The starting design is an antibody Fv modelled against an alcohol dehydrogenase catalytic domain-containing protein from Bacillales. It sits across a strand and the loop that follows it, with the heavy chain making most of the contacts. Structures and effects on binding are all computed by a prediction model, so they are plausible estimates rather than measurements.

Target: MKAAAISASGPPNVLKVMEFNNPHAGAGQVRIRVKAAGIQPFDLSVRSSGWAPPGLSVQYPQILGNEFAGIIDQVGDKVTDFSIGNEVLGWALLACYAEYVVVSVDQIVHKPQSMPWEEAGAITASGQTAHTAV

Starting design: VH: EVQLEQSGAELMKPGASVKISCKATGYRLHNLVMEWIKQRPGHSLEWIGEILAKYGVAYYNEKVKGKVTFTADASSNTAYMQLSSLTSEDSAVYYCARPYGKNYYWGQGTTLTVSS VL: DIELTQSPATLSVTPGDSVSLSCRASQSVGDNLHWYQQKSHESPRLLIKYASFPDSGIPSRFSGSGSGTDFTLSINSVETEDFGVYFCQQRHDYPPTFGGGTKLDIK

Predicted starting complex, target first:
Amino acid sequence: MKAAAISASGPPNVLKVMEFNNPHAGAGQVRIRVKAAGIQPFDLSVRSSGWAPPGLSVQYPQILGNEFAGIIDQVGDKVTDFSIGNEVLGWALLACYAEYVVVSVDQIVHKPQSMPWEEAGAITASGQTAHTAV
Amino acid sequence: EVQLEQSGAELMKPGASVKISCKATGYRLHNLVMEWIKQRPGHSLEWIGEILAKYGVAYYNEKVKGKVTFTADASSNTAYMQLSSLTSEDSAVYYCARPYGKNYYWGQGTTLTVSS
Amino acid sequence: DIELTQSPATLSVTPGDSVSLSCRASQSVGDNLHWYQQKSHESPRLLIKYASFPDSGIPSRFSGSGSGTDFTLSINSVETEDFGVYFCQQRHDYPPTFGGGTKLDIK
């Protein structure tokens, strides 16, 4: 798959499209074909300085992006509320600027049919940030 | 097992407002898109709109613009639909539903009667 | 809005008969058409999703076919528990819409 990634920290031009192996959904996971992905201040910090939150280490080449919306194309074992073709939105740390993302079902919800893709790709982190800050 | 339990039947006067509740059990409302459906006697089903409960983002059928408001309360695991400025055209059975996922779940319906 | 026209409005049959119910869309909905059963005094129940895929636990006598604008729900050998109203629904375009229903009555 293609993904937007960095091979080292630095100015904006270190972000490049690179080739990765296709990820696959394990038990309790789904693979999503990404339709939209949002940008967060956290992504910029990883790009510019190589900083990562506690419990996460940057491993080069590092994909960026932390929120997405897309369509499920692979369902792992023990998944009950999601099926291939479902439209979803959610989060994944440093993984969303890619053709595919694999996440636990706890990281997604169904996308309302009425919600545009652009809104769906950006609502997870924006909503969480606003709620947490208050 | 997922269940959607709606509030009981309502008898209302024209011009009043009413709030219908839909409590989810077996799943967290925060993980759901909830739909609301109207069925008048002798008529088909009509989609009223939907709410993404986690973020409180609601979408309405244009036909009910200004009539209906959706809310959700994560602490009580309950979604709400408020109808305002009631008329006899609002007399119907109202359903909440979870249309997404492996199985589609429907509430038992709430009968609203608007009568002078 | 996409309009769904169901025919016939009422279908009177004897248990054991096989029937076909029609749903026609005003524009293409691909395969994003779903069939519901509503028995008297009950909530609607999903039967067929995406034109042709039975929901979990649906008897094999129910089948769906079609794509685009023309869809059919077939009930092979109607049973007494099948009497009620059948609705089609499209989810291709906003807002989702339902057909007017076909009432399946005992003859």

Binder residues carry H: or L: for the heavy or light chain, and unprefixed residues belong to the target. Numbering runs sequentially along each chain, without an antibody scheme. Each mutant is compared with the parent, the best design up to that point.

The target loop from Pro112 to Met115 lies at the centre. H:Val33, H:Glu50 and H:Leu52 rest against Pro112, H:Glu50 hydrogen-bonds to Gln113 and Ser114, and CDR-L3 meets the same pair. On one flank, H:Tyr27 and H:Arg98 engage Asp81 in another loop, while H:Tyr100 and H:Gly101 contact His110 on the strand. On the other, H:Tyr55 leans on helical Ile123 and Thr124, and H:Tyr59 hydrogen-bonds to Glu119.

The first mutant has tyrosine in place of H:Asn31, phenylalanine in place of H:Leu52, glutamate in place of L:Asp93 and isoleucine in place of L:Pro96. Predicted affinity decreases sharply. No reliable pose emerges, so the new contacts are unknown. In the parent, H:Asn31 in CDR-H1 only grazes Val109, H:Leu52 in CDR-H2 fits against Pro112, and the CDR-L3 residues lie by Gln113. The added rings may crowd the interface, but no single edit can be blamed.

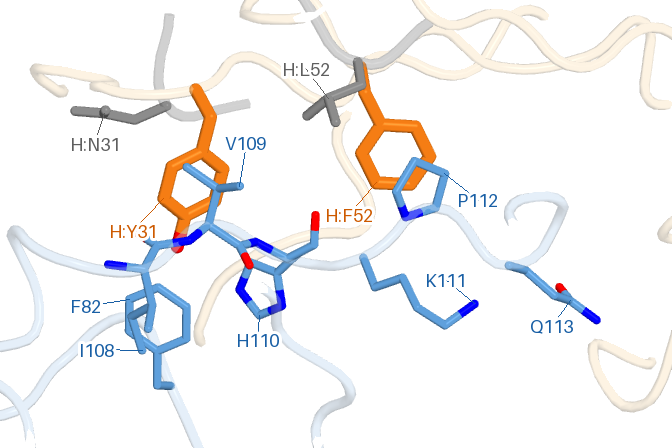
Phenylalanine at H:52 and tyrosine at H:31, overlaid on the parent's pose near Val109 and Pro112, with old side chains gray, new ones orange and target residues blue. These views use one predicted model apiece and draw its polar contacts as dashes; the text counts only contacts that most of the models share.

Leucine in place of H:Arg98 and valine in place of H:Tyr100, both in CDR-H3, come with asparagine in place of L:Asp93. The combination is predicted to be neutral, and the parent stays. The salt bridge to Asp81 disappears, as do the hydrogen bonds from H:100 and L:93 to Gln113, and the valine touches Asp81 instead of His110. CDR-H1 may compensate: H:Asn31 now packs against Val109 and pairs backbones with His110, which H:Leu32 also contacts.

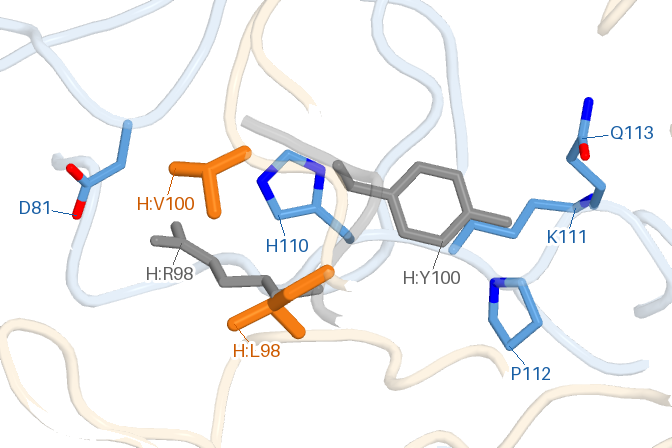
Valine at H:100 and leucine at H:98, with Asp81, His110 and Gln113.

Next come lysine in place of H:Asn31, phenylalanine in place of H:Tyr55, glycine in place of L:His92 and serine in place of L:Tyr94. The modelled interface improves, and this mutant becomes the parent. The long lysine reaches the backbone of Val105, in a helix whose carbonyls offer acceptors for an amino group. In CDR-H2, H:Phe55 keeps the contact with Ile123, a nonpolar partner that needs no hydroxyl, and touches Gln128 instead of Thr124. L:Ser94 replaces packing against Ser114 with a hydrogen bond, while L:92 remains marginal. The credit belongs to the set.

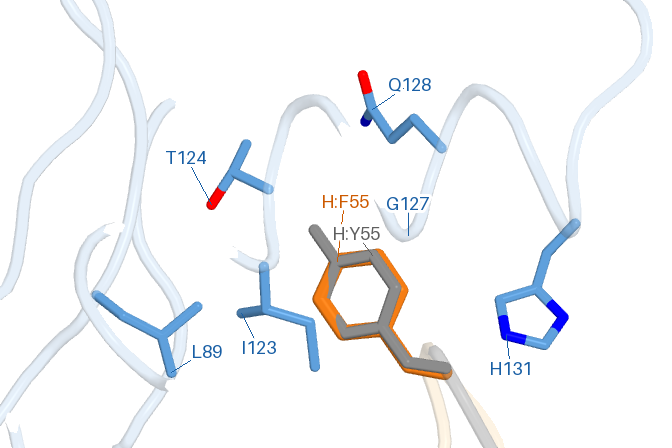
Phenylalanine in place of H:Tyr55, with Leu89, Ile123, Thr124 and Gln128.

A mutant with lysine in place of H:His30, histidine in place of H:Lys31, proline in place of H:Ala53 and glycine in place of H:Tyr100 is expected to be a weaker binder. It is set aside. The shorter H:His31 loses the bond to Val105 and only brushes Val109. Glycine gives up the tyrosine's packing on His110 and its bond to Gln113, while H:Lys30 and H:Pro53 make no lasting contact. Losing both sets of interactions together plausibly explains the decline.

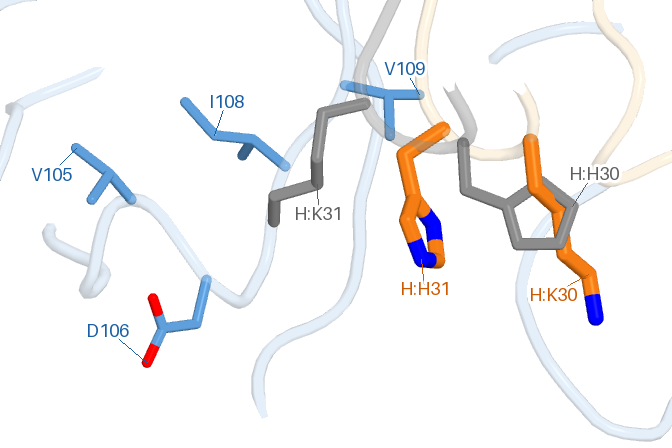
Histidine at H:31 and lysine at H:30, with Val105, Asp106 and Val109.

Tyrosine in place of H:Leu32 is combined with glycine in place of H:Tyr100 and serine in place of L:Asp93. Predicted affinity increases, and all three edits are carried forward. Where leucine had no steady partner, H:Tyr32 in CDR-H1 packs against Asp81 and His110 and hydrogen-bonds to both the side chain and backbone of Asp81. H:Lys31 adds a backbone pairing with His110, although H:100 and L:93 lose their bonds to Gln113. Glycine at H:100 also appeared in the previous mutant, so its effect may depend on context: here a new ring takes over His110, perhaps using the vacated space.

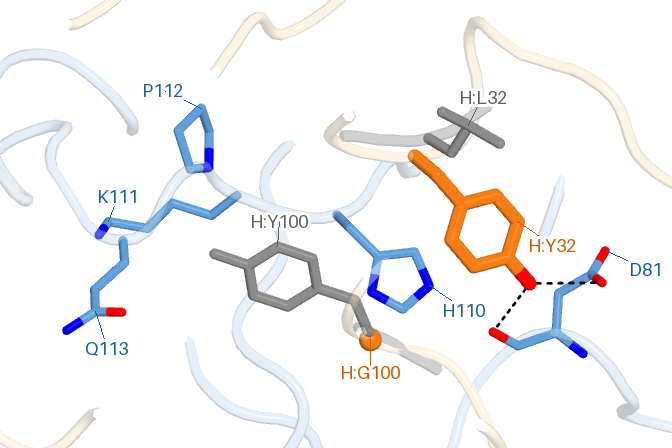
Glycine at H:100 and tyrosine at H:32, with Asp81, His110 and Gln113.

With phenylalanine in place of H:Leu29 and proline in place of H:Ala53, the predicted effect is positive, giving a new parent. Neither position contacts the target steadily, before or after. Nearby, however, H:Arg28 gains a salt bridge to Asp81 and H:Lys31 packs against Val109. The effect is probably indirect, with a larger hydrophobic side chain supporting CDR-H1 or the proline stiffening CDR-H2.

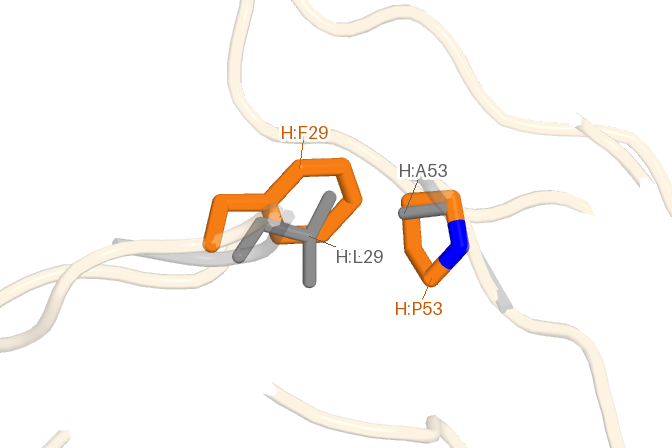
Phenylalanine at H:29 and proline at H:53, with no target residue near enough to be drawn.

Tryptophan in place of H:Lys31 is paired with asparagine in place of H:Glu50. The modelled interface deteriorates severely, so the parent is kept. The mutant cannot be placed with confidence. In the parent, the lysine bonds to the backbones of Val105, Asp106 and Ile108, which a rigid indole is unlikely to reproduce. The CDR-H2 glutamate accepts hydrogen bonds from Gln113 and Ser114, and asparagine is shorter and uncharged. Either change could be responsible.

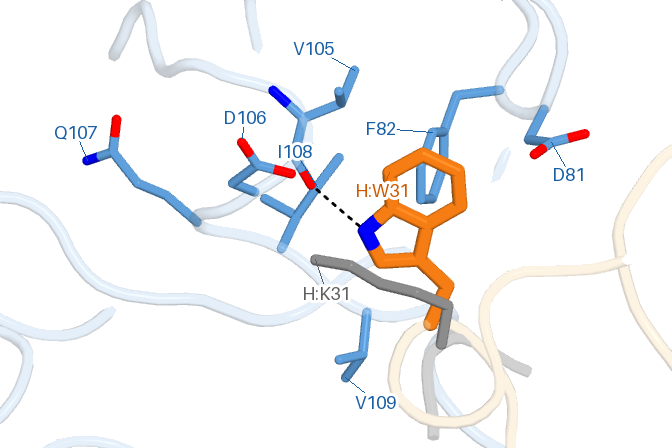
Tryptophan in place of H:Lys31, with Val105, Asp106, Ile108 and Val109.

For lysine in place of H:His30, tyrosine in place of L:Gly92 and serine in place of L:Pro96, predicted affinity is essentially unchanged, and the parent stands. H:30 still skims Val109 and L:92 still skims Gln113, while L:96 loosens its packing on Gln113. These positions seem peripheral enough to accept quite different side chains.

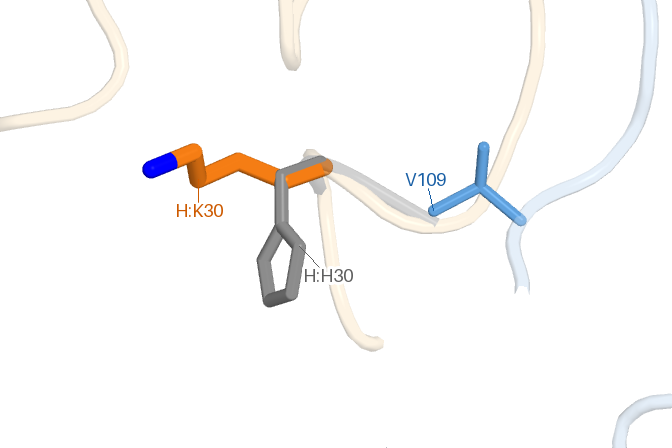
Lysine in place of H:His30, beside Val109.

Another mutant carries tyrosine in place of H:Lys31, isoleucine in place of H:Glu50, tyrosine in place of H:Lys54 and leucine in place of L:Pro96. It is predicted to be strongly deleterious and is dropped. The binder adopts a different pose. H:Tyr31 lies against Asp81, Phe82 and Val105 and bonds to Asp106, which H:Tyr54 also touches. H:Ile50, whose side chain cannot hydrogen-bond, leaves the central loop for Ile123, and L:Leu96 loses Gln113. The new aromatic contacts apparently cannot make up for the lost hold on that loop.

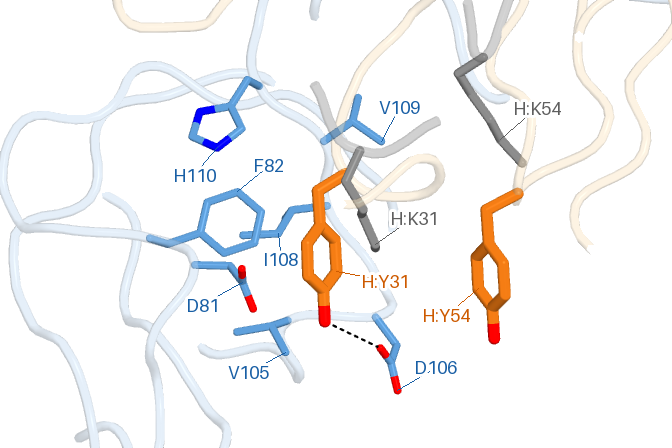
Tyrosines at H:31 and H:54, with Asp81, Phe82, Val105 and Asp106.

Now consider alanine in place of H:Gly100, arginine in place of H:Gly101, tyrosine in place of L:Arg91 and isoleucine in place of L:Gly92. The predicted effect is negligible, and none is retained. Both CDR-H3 glycines were at the fringe of the interface. The alanine finds no partner, while the arginine extends to Gly85 and the backbone of Ile84. L:91 and now L:92 bond to Gln113 through their backbones, which needs no particular side chain, but L:Pro96 loses its packing. Extra contacts need not bring a net gain.

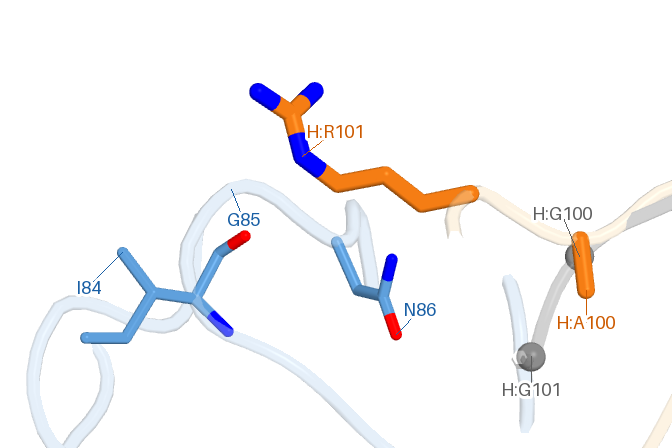
Arginine at H:101 and alanine at H:100, with Ile84, Gly85 and Asn86, the old binder overlaid on the new pose.

Serine in place of H:Pro99, aspartate in place of H:Tyr104 and serine in place of L:Pro96 are together predicted to be neutral, leaving the parent as it is. Neither CDR-H3 position has a steady target contact in either form. Gln113 loses close packing from L:96 and the backbone bond from L:Arg91, suggesting that these contribute little.

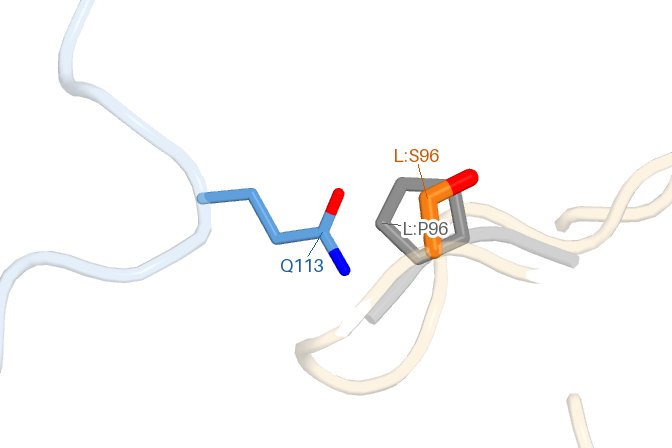
Serine in place of L:Pro96, next to Gln113.

The next mutant has threonine in place of H:Lys31, histidine in place of L:Arg91, lysine in place of L:Gly92 and glycine in place of L:Ser94. It is expected to bind about as well as the parent, which remains. Threonine gives up the lysine's bonds around Val105 but keeps the backbone pairing with His110 and packs against Phe82. L:His91 packs and hydrogen-bonds with Gln113, L:Gly94 trades Ser114 for a backbone bond to Gln113, and L:Lys92 stays marginal. The lysine at H:31 thus appears replaceable, at least alongside these light-chain changes.

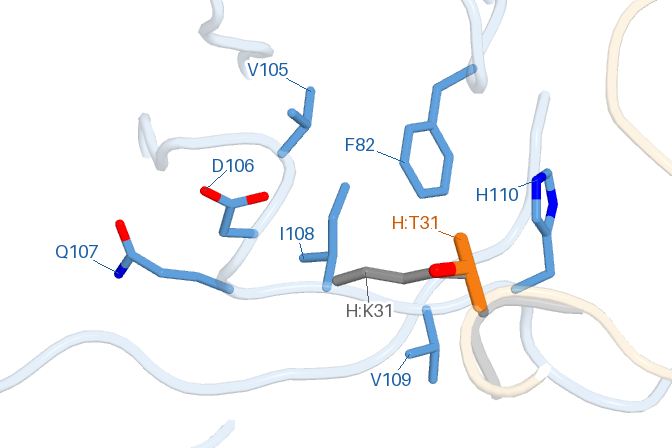
Threonine in place of H:Lys31, with Phe82, Val105, Val109 and His110.

With valine in place of H:Gly100, serine in place of H:Gly101, lysine in place of L:Gly92 and phenylalanine in place of L:Pro96, the modelled interface neither improves nor deteriorates. The parent is unchanged. Valine adds packing against His110, serine only brushes Asn86, and lysine stays at the edge of Gln113. The phenylalanine packs on Gln113 as proline did, so there seems to be room for bulk here, without a reward for it.

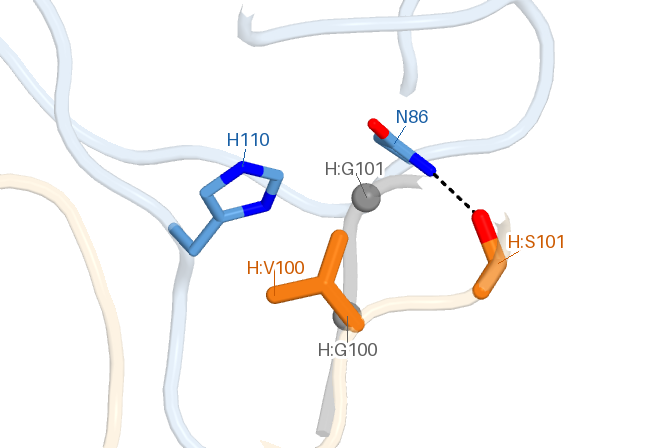
Serine at H:101 and valine at H:100, with Asn86 and His110, the old binder overlaid on the new pose.

Aspartate in place of H:Glu50 and methionine in place of H:Phe55 accompany threonine in place of L:Ser94 and serine in place of L:Pro96. Predicted affinity decreases, and the edits are discarded. Aspartate keeps the charge and a bond to Ser114, but loses the backbone bonds and Pro112 packing, probably because it is shorter. Flexible methionine only skims Leu89, Ile123 and Thr124, where the ring sat firmly. L:Thr94 touches Ser114 without bonding, and L:Ser96 leaves Gln113. Since that serine was tolerated elsewhere, the other edits are likelier causes.

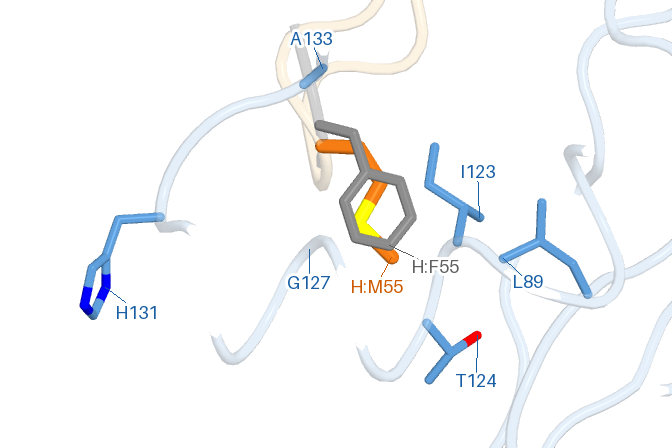
Methionine in place of H:Phe55, with Leu89, Ile123, Thr124 and Gly127.

Asparagine in place of H:Gly56, threonine in place of L:Phe53 and serine in place of L:Pro96 have no appreciable predicted effect, so the parent carries on. The first two, in CDR-H2 and CDR-L2, have no steady target contact before or after. The hold on Gln113 loosens again, and H:Arg28 loses its salt bridge to Asp81, which suggests that this ion pair is dispensable.

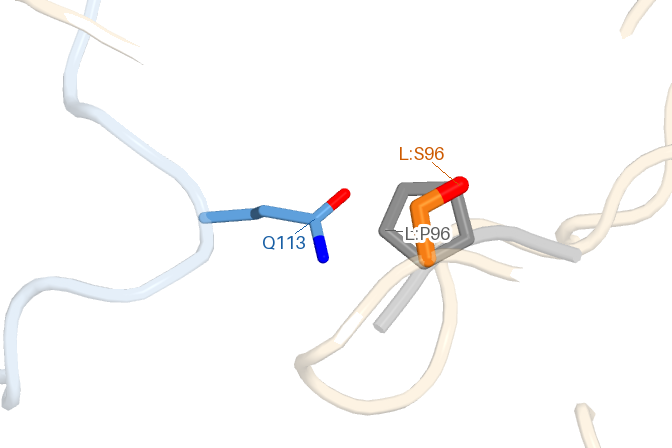
Serine in place of L:Pro96, beside Gln113.

Arginine in place of both H:Lys54 and H:Phe55 is predicted to be deleterious, and the parent is retained. H:Arg54 gains only a glancing contact with Val109. H:Arg55 still lies against Ile123 and Thr124 and adds a bond to the Thr124 backbone, but it loses Leu89. A charged group is probably a poor exchange for a ring on this largely nonpolar patch.

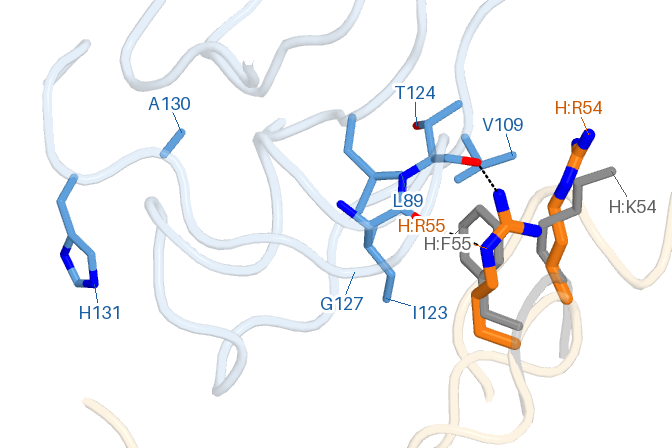
Arginines at H:55 and H:54, with Leu89, Val109, Ile123 and Thr124.

Phenylalanine in place of H:Leu52 is combined with aspartate in place of H:Phe55, glutamate in place of H:Gly101 and lysine in place of L:Ser93. This mutant is expected to be a much weaker binder and is not kept. Its pose is too uncertain to show contacts. The parent's leucine fits against Val109 and Pro112, where a ring may be too large, and aspartate would bring charge to the patch at Leu89 and Ile123. The other two positions were only peripheral. Both mutants with H:Phe52 lose their pose, though neither isolates that edit.

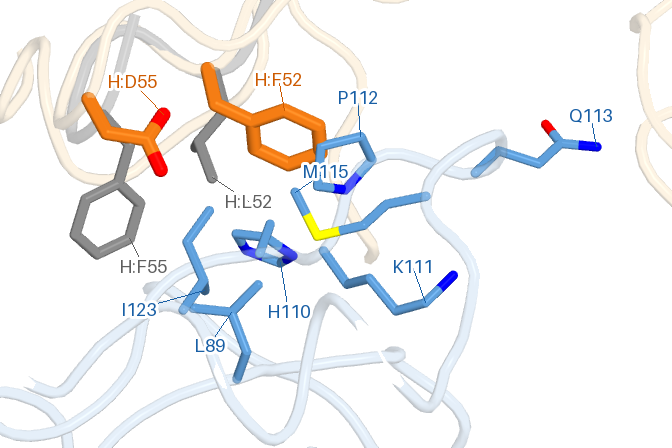
Phenylalanine at H:52 and aspartate at H:55, overlaid on the parent's pose near Leu89, Pro112 and Ile123.

The best design overall is the parent that emerged with H:Phe29 and H:Pro53. It also carries H:Lys31, H:Tyr32, H:Phe55, H:Gly100, L:Gly92, L:Ser93 and L:Ser94. It is expected to be a much stronger binder than the starting design, and its interface is modelled with confidence.

Final design: VH: EVQLEQSGAELMKPGASVKISCKATGYRFHKYVMEWIKQRPGHSLEWIGEILPKFGVAYYNEKVKGKVTFTADASSNTAYMQLSSLTSEDSAVYYCARPGGKNYYWGQGTTLTVSS VL: DIELTQSPATLSVTPGDSVSLSCRASQSVGDNLHWYQQKSHESPRLLIKYASFPDSGIPSRFSGSGSGTDFTLSINSVETEDFGVYFCQQRGSSPPTFGGGTKLDIK

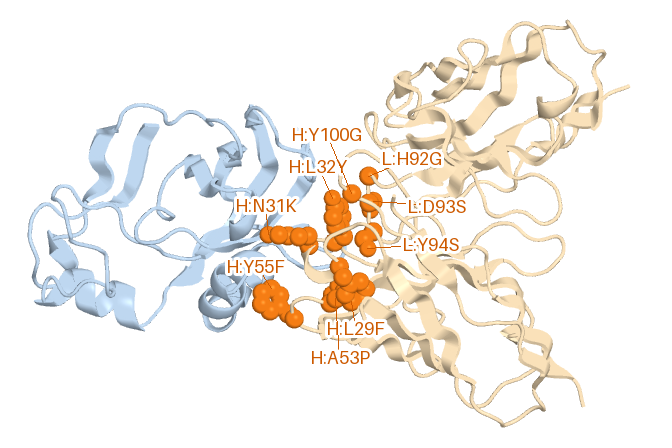
The whole final complex, with the target pale blue, the binder pale orange and side chains that differ from the start as orange spheres.

For this target, the predictions favor an interface carried by CDR-H1 and CDR-H2, with most of the evidence coming from combined edits. The loop from Pro112 to Ser114 is best served by the reach and charge of glutamate at H:50, with compact hydrophobic residues at H:33 and H:52 and tyrosine at H:59 extending to Glu119. The patch of Leu89, Ile123 and Thr124 suits phenylalanine at H:55. Asp81 and His110 suit tyrosine at H:32, which both packs and hydrogen-bonds, paired with a small residue at H:100. At H:31, the predictions favor backbone pairing with His110 and a lysine that reaches the backbone around Val105, although threonine is tolerated. Phenylalanine at H:29 and proline at H:53 seem to help indirectly, while much of CDR-H3 and CDR-L3 accepts variety. The changes to avoid, going by the predictions, are shortening or neutralizing H:Glu50, placing aromatic rings at H:31 or H:52, and putting a charged or flexible side chain at H:55.